Nanobody design against a putative Rrf2 family DNA-binding protein

The target is a putative Rrf2 family DNA-binding protein from bacteria.

Target sequence: MRLEITQRADLAVRALVVLHRAPTRLKSVDLAAALGTTAGFVPQVMGPLVREGWVRSVPGPTGGYEPVRDIDALNVLDVVEAVDGPTDSGRCVVADRPCAATEPCALHVAWGRARRELVTSLKTMSVGALAVTT

Starting nanobody, numbered sequentially along the chain: QVQLQESGGGLVQAGGSLRLSCAASGSTSSIGFMGWYRQAPGKEREFVAGILVGDLPLYADSVKGRFTISRDNDTVYLQMNSLKPEDTAVYYCAAAGRGSSARGGRFDYWGQGTQVTVSS

Folding the sequences together gives this model.
């Protein structure tokens, strides 16, 4: 069992911190260097952020990525869910089936409690707060 | 609070070189970005080069390949090579805190500026 954010979600959160600090739009190569990844992977990280309207992708030789608006208030949960989908899939963790109220899996209560704590923690952490401490 | 002190400006002929320095003092551990902007007479202040925390250098397209930014502790250097008359401007050191946005040239701290004049 793993309790971790995916690489894409981690990089997406870190990309928002980098864009928050940067004075100019950043090309894929600059973001890749900042994130410790490849320029070819950057579009996969940034795609969900562009789709949500948090980041703009500007084409051409003077182009790159930039925040569409002030992103310091974005919380980490929203970013993770934009990249990986909702943290509550509605499926049982053990049986890999829809978690019906009348037939919950053996871990239903315990897993639900852990997920709620994770969700609460990620909702209270913003891009701006991360920028202060990282 | 952070104070920024520039030095190294002057007069140079086209094709020449200058090295600008910006020394930061005060609460320097809170800095997330340090860099250089320039303003020519009658023009808007424009980004030249900077360093994000983690030592990632960034350059404006107009200076890429000619200018090199570097950092030694709390001092940032701008090595300017192959200077052109259009590089003539007042060069300002700027810094933003780790949590601050530097978008649009809005920085928490600015130096007083140093004149760079490139004669043809």
């Amino acid at each position: 069992m793993r309790l971790e954010i995916t690489q894409r979600a981690d990089l997406a959160v870190r990309a928002l911190v980098v864009l928050h600090r940067a004075p100019t739009r950043l090309k894929s190569v600059d973001l890749a260097a900042a994130l410790g990844t490849t320029a070819g992977f950057v579009p996969q990280v940034m795609g969900p952020l562009v789709r949500e309207g948090w980041v703009r992708s500007v084409p051409g030789p003077t182009g790159g990525y930039e925040p569409v608006r002030d992103i310091d208030a974005l919380n980490v949960l929203d970013v993770v869910e934009a990249v990986d989908g909702p943290t509550d899939s509605g499926r049982c963790v053990v049986a890999d089936r829809p978690c019906a109220a009348t037939e919950p899996c053996a871990l239903h209560v315990a897993w639900g409690r852990a997920r709620r704590e994770l969700v609460t923690s990620l909702k209270t952490m913003s891009v701006g707060a991360l920028a202060v401490t990282t | 609070q952070v104070q920024l002190q520039e030095s190294g400006g002057g007069l140079v002929q086209a094709g020449g070189s200058l090295r600008l320095s910006c020394a930061a003092s005060g609460s320097t551990s809170s800095i997330g970005f340090m860099g250089w902007y320039r303003q020519a007479p009658g023009k808007e202040r424009e980004f030249v080069a900077g360093i994000l925390v983690g030592d990632l250098p960034l350059y404006a397209d107009s200076v890429k390949g000619r200018f090199t930014i570097s950092r030694d502790n709390d001092t940032v250097y701008l090595q300017m090579n192959s200077l052109k008359p259009e590089d003539t401007a007042v060069y300002y050191c700027a810094a933003a805190g780790r949590g601050s946005s530097a978008r649009g040239g809005r920085f928490d701290y600015w130096g007083q500026g140093t004149q760079v004049t490139v004669s043809s």

All structures and outcomes described here were computed, and none was measured in an experiment.

1. R103→Y/G104→Y, in the nanobody's CDR3, was predicted to improve binding. R103 had rested against target P67. Y103 kept that contact, reached target T24 and E66, and hydrogen-bonded to E66 and, backbone to backbone, to A22. Where G104 had only grazed target P23, Y104 lay against P67 and R69 and hydrogen-bonded to their backbone. Tyrosine's broad ring and polar tip plausibly suited this partly polar surface. Both mutations were carried forward.

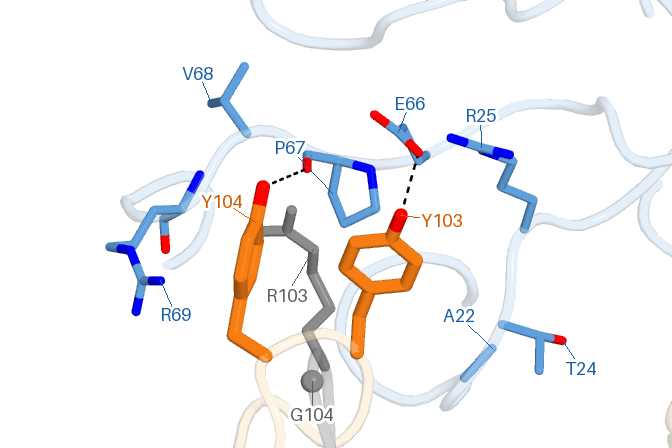
R103→Y/G104→Y with target A22, T24, R25 and E66 to R69, showing old side chains in gray, new ones in orange and target residues in blue. Dashes in these pictures mark polar contacts in a single prediction; some don't hold up in repeat predictions, and the text doesn't count them.

2. V53→I/G97→L/R98→E/A102→G was a much poorer predicted binder than the best design so far, and could not be placed reliably on the target. V53 had touched target R21, A102 had contacted target H20 and P23, and G97 had no lasting partner. R98 had linked target R21, V132 and T134. Its charge reversal was a plausible cause, even with the positive R21 nearby, but the four mutations could not be separated.

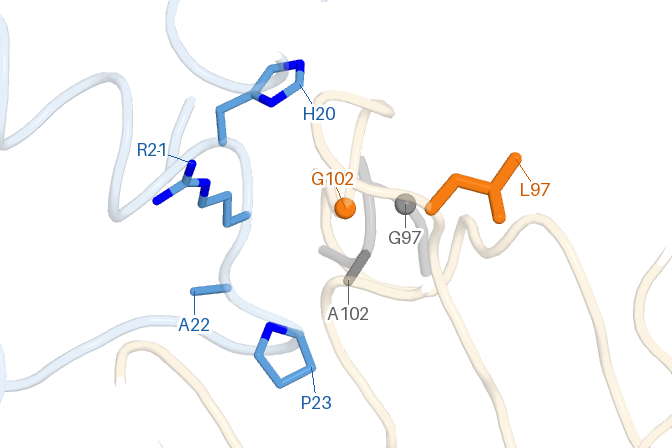
A102→G and G97→L with target H20, R21, A22 and P23.

3. G99→A/S101→I/Y103→S/Y104→F, all in CDR3, was predicted to impair binding, and its position on the target was uncertain. The backbone of G99 had hydrogen-bonded to target H20, which S101 brushed. Serine at 103 would lack the ring that spanned target T24, E66 and P67, and phenylalanine at 104 would lack a hydroxyl, though neither loss was tested alone.

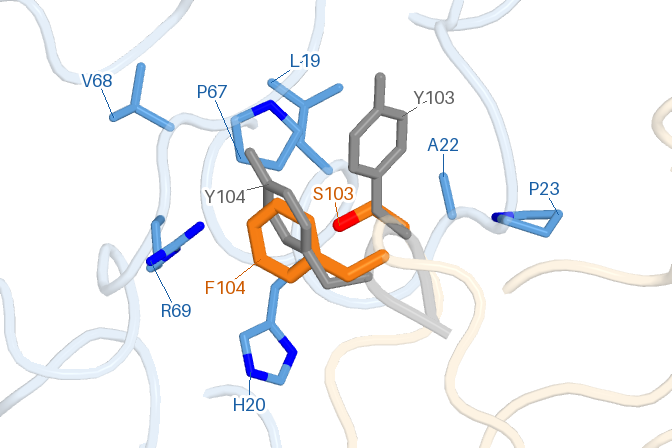
Y103→S and Y104→F with target L19, H20, A22, P23 and P67 to R69.

4. L58→I/R98→Y was predicted to be strongly deleterious, leaving no dependable model of the complex. In CDR2, L58 had leaned on target L26 and D30. R98 had hydrogen-bonded through its backbone to target R21, lain along V132 and hydrogen-bonded to the backbone of T134, the target's last residue. A rigid ring may have been unable to follow the path of arginine's long, flexible side chain.

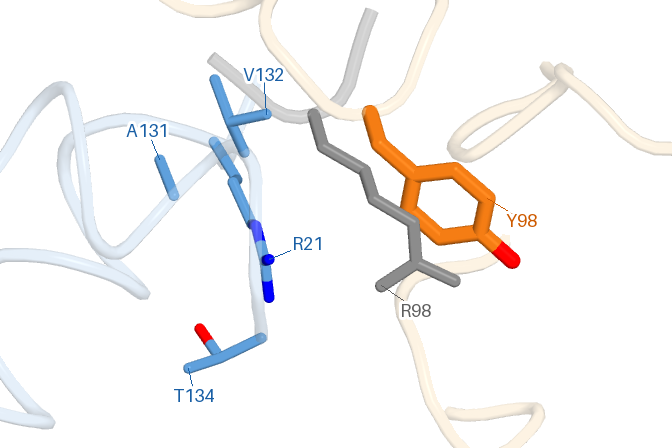
R98→Y with target R21, A131, V132 and T134.

5. L58→I/Y103→L was predicted to diminish binding sharply, again without a trustworthy binding mode. Leucine at 103 is hydrophobic but cannot donate a side-chain hydrogen bond to target E66, and it offers no flat face to P67. Because L58→I also appeared in variant 4, it could have contributed to both results.

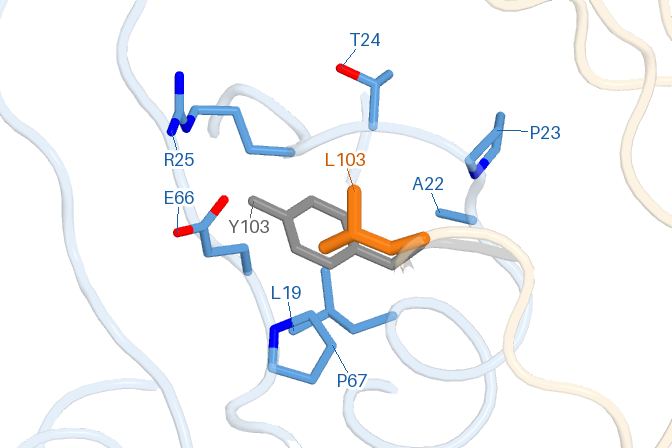
Y103→L with target L19, A22 to R25, E66 and P67.

6. G32→A/Y104→L was a poorer predicted binder, although the complex could still be modelled. A32, in CDR1, made a faint new contact with target R21, while V53 lost its contact with that residue and R98 its backbone hydrogen bond to it. L104 kept none of the tyrosine's hold on target P67 and R69. The shorter, branched side chain probably covered that patch less well, and the added methyl at 32 may have disturbed the surroundings of R21.

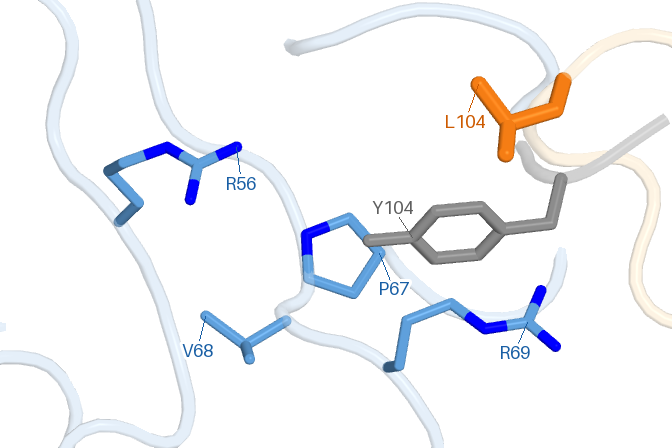
Y104→L with target R56, P67, V68 and R69.

7. G97→L/F107→S was predicted to boost binding. Neither new CDR3 residue made a persistent target contact, and F107 had only skimmed target P23. Elsewhere, L58 and Y103 settled against P23, while Y104 lost its nonpolar contact with target P67. The contacts did not clearly explain the gain, which may have come from a shift in the loop. This became the best design so far.

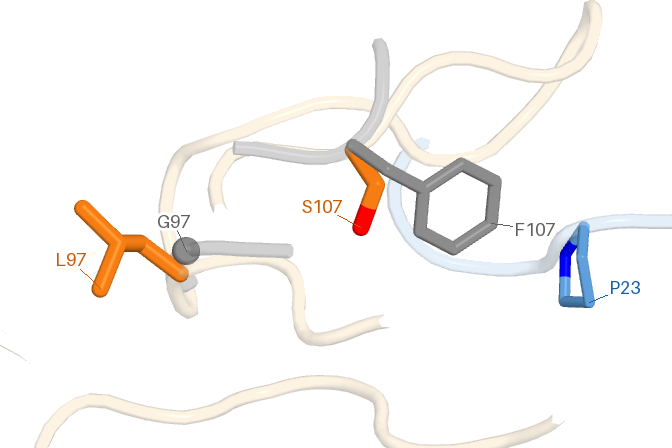
F107→S and G97→L with target P23.

8. For L56→N/R98→V, the prediction was greatly impaired binding, with no well-defined complex. L56, in CDR2, had been in loose contact with target D30, A33 and A34, and asparagine would put a polar group beside the two alanines. Valine at 98 would be too short and nonpolar to reproduce the arginine's hydrogen bond to target T134.

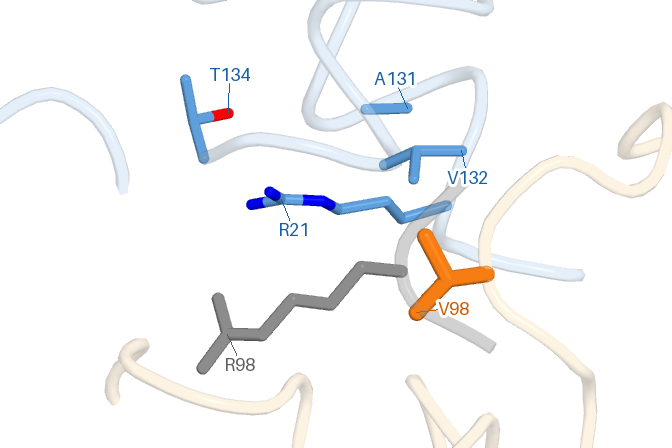
R98→V with target R21, A131, V132 and T134.

9. G32→R/Y103→V was predicted to be highly deleterious, and the nanobody found no reliable placement. G32 had sat at the edge of target R21, so arginine would bring both bulk and a like charge there. Valine would be too small to bridge target P23, T24, E66 and P67 as Y103 had. Either mutation could have accounted for the result.

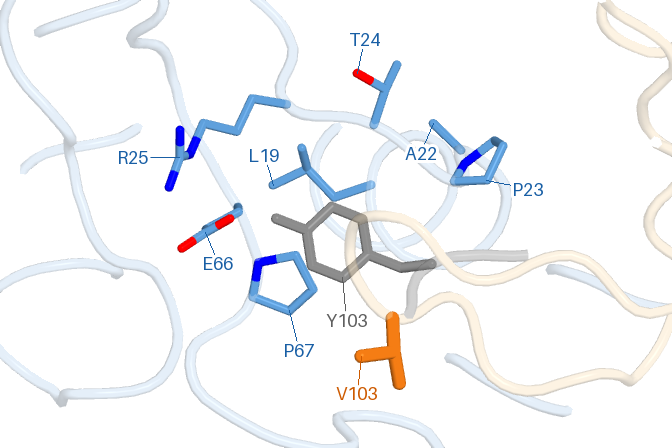
Y103→V with target L19, A22 to R25, E66 and P67.

10. L56→N/L58→K/R98→W/Y103→T gave a far poorer predicted binder whose orientation was unresolved. It made two CDR2 leucines polar, including L58, which had contacted target P23, T24, L26 and D30. It also replaced both R98 and Y103, the residues that hydrogen-bonded to target T134 and E66, respectively. With so much of the interface altered, no single cause could be assigned.

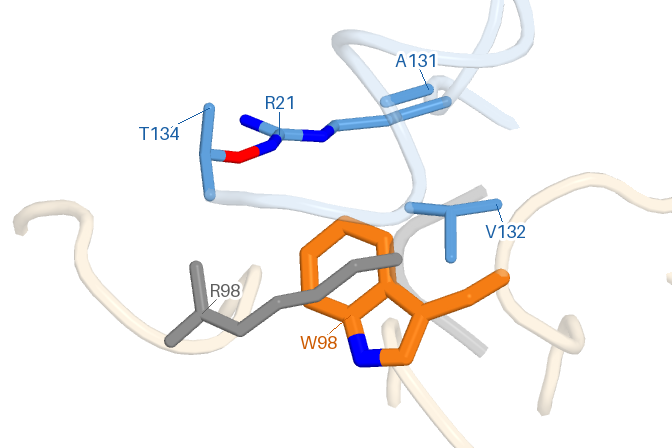
R98→W with target R21, A131, V132 and T134.

11. G99→E/Y103→G was predicted to diminish binding greatly and yielded no credible complex. Glutamate introduced a charge where the G99 backbone had bonded to target H20. Glycine removed the entire side chain that had lain between the target's P23 loop and its E66–P67 strand, and probably loosened CDR3 as well.

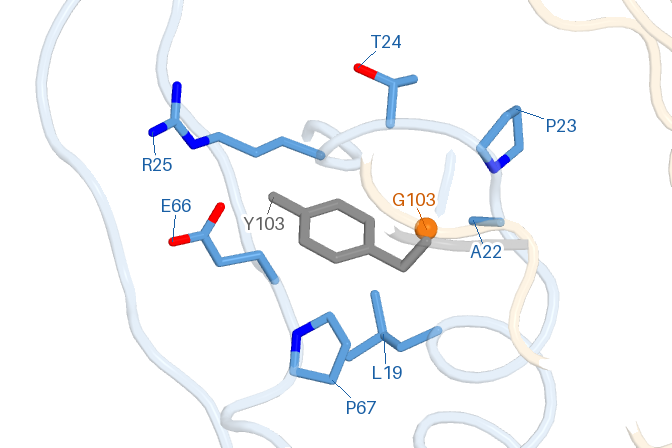
Y103→G with target L19, A22 to R25, E66 and P67.

12. S100→L/A102→W was predicted to impair binding severely, and its binding mode was uncertain. S100 had lightly touched target H20 and R21. A102 had sat against target P23, with its backbone hydrogen-bonded to that of H20. The CDR3 main chain ran close to the target here, so there may have been no room for larger side chains, particularly tryptophan.

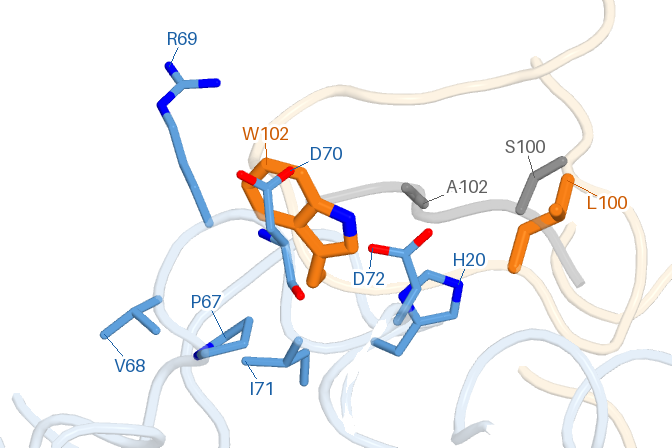
A102→W and S100→L, laid onto the earlier design's pose, with target H20 and P67 to D72.

13. S100→A/Y104→M was predicted to be deleterious. A100 retained the serine's light contact with target H20 and R21. M104 gave up the tyrosine's contacts with target P67 and R69 and formed a backbone hydrogen bond with P23 instead. S101 lost its nonpolar contact with H20, and A102 and Y103 lost theirs with P23. A new L56 contact with target A34 and a salt bridge from framework D61 to target K27 apparently did not compensate. As in variant 6, a nonaromatic residue at 104 left the P67–R69 patch.

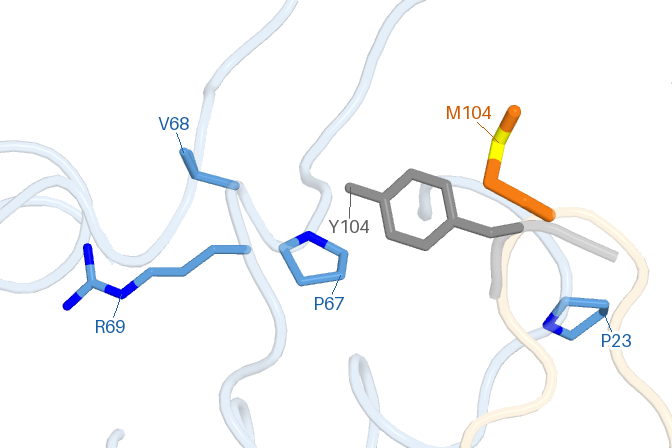
Y104→M with target P23, P67, V68 and R69.

14. F33→L/S107→L made a better predicted binder. In CDR1, L33 rested on target P23 as the phenylalanine had, while L107, like the serine, stayed off the target. Y104 regained its nonpolar contact with target P67 and added a hydrogen bond to the backbone of V68, although S101 let go of H20 and Y103 of P23. The benefit seemed indirect, perhaps arising from repacking beside CDR3. Both mutations were retained.

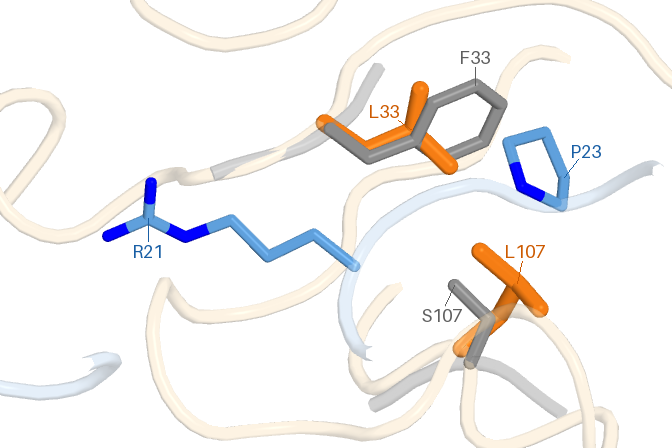
F33→L and S107→L with target R21 and P23.

15. L56→F/L58→V/G99→Q/Y104→F was predicted to improve binding. F56 lay against target A33 and A34, which leucine had only brushed, while the smaller V58 kept just light contact around P23 and L26. Q99 traded the glycine's backbone bond to target H20 for contact with V132. F104 lost the tyrosine's hydrogen bonds but lay across target H20, P67, V68 and R69, suggesting that the ring mattered more than the hydroxyl. S101 and the Y103 backbone also gained hydrogen bonds to H20. All four mutations were kept, with their individual contributions unresolved.

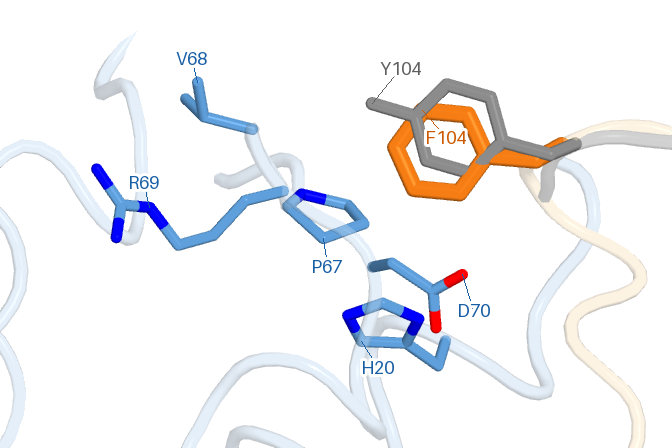
Y104→F with target H20 and P67 to D70.

Variant 15 was the best design overall, a far better predicted binder than the start, with a confidently modelled interface. Relative to the starting nanobody, it carried F33→L/L56→F/L58→V/G97→L/G99→Q/R103→Y/G104→F/F107→L.

Final sequence: QVQLQESGGGLVQAGGSLRLSCAASGSTSSIGLMGWYRQAPGKEREFVAGILVGDFPVYADSVKGRFTISRDNDTVYLQMNSLKPEDTAVYYCAAALRQSSAYFGRLDYWGQGTQVTVSS

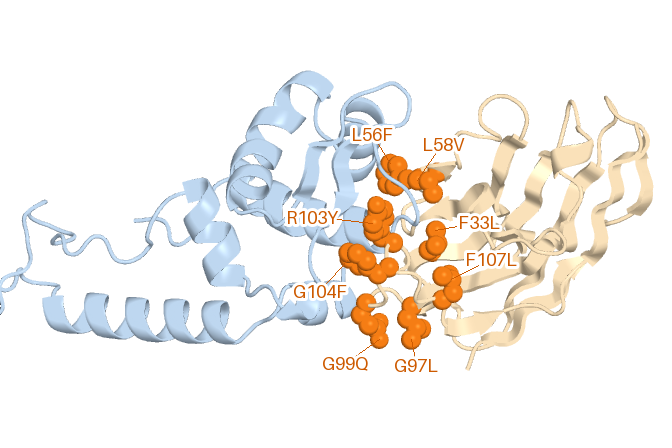
The whole final complex, with the target in pale blue, the nanobody in pale orange and side chains that differ from the start as orange spheres.

The predictions favored a binder that enclosed the target's helix end and loop from H20 to T24 and extended over E66 to R69. Nanobody L33, F47, L52 and V53 supplied hydrophobic contacts from R21 to T24, while the small S101 and A102 hydrogen-bonded to H20. Tyrosine was favored at nanobody position 103, where it spanned the target's loop and strand and bonded to E66. Position 104 favored an aromatic ring, tyrosine or phenylalanine, over target P67 to R69. Arginine was favored at 98, reaching target V132 and T134 despite the like charge of R21. In the final design, Q99 added contact with V132, and F56 covered the target's helical A33 and A34.

The predictions argued against replacing R98, against small or aliphatic residues in place of Y103, and against leucine or methionine at 104. More tentatively, they disfavored bulk at nanobody positions 32, 100 and 102 and polar residues at 56 and 58. Every variant combined mutations, so these preferences were inferred from patterns, with the repeated losses at 98 and 103 providing the strongest evidence.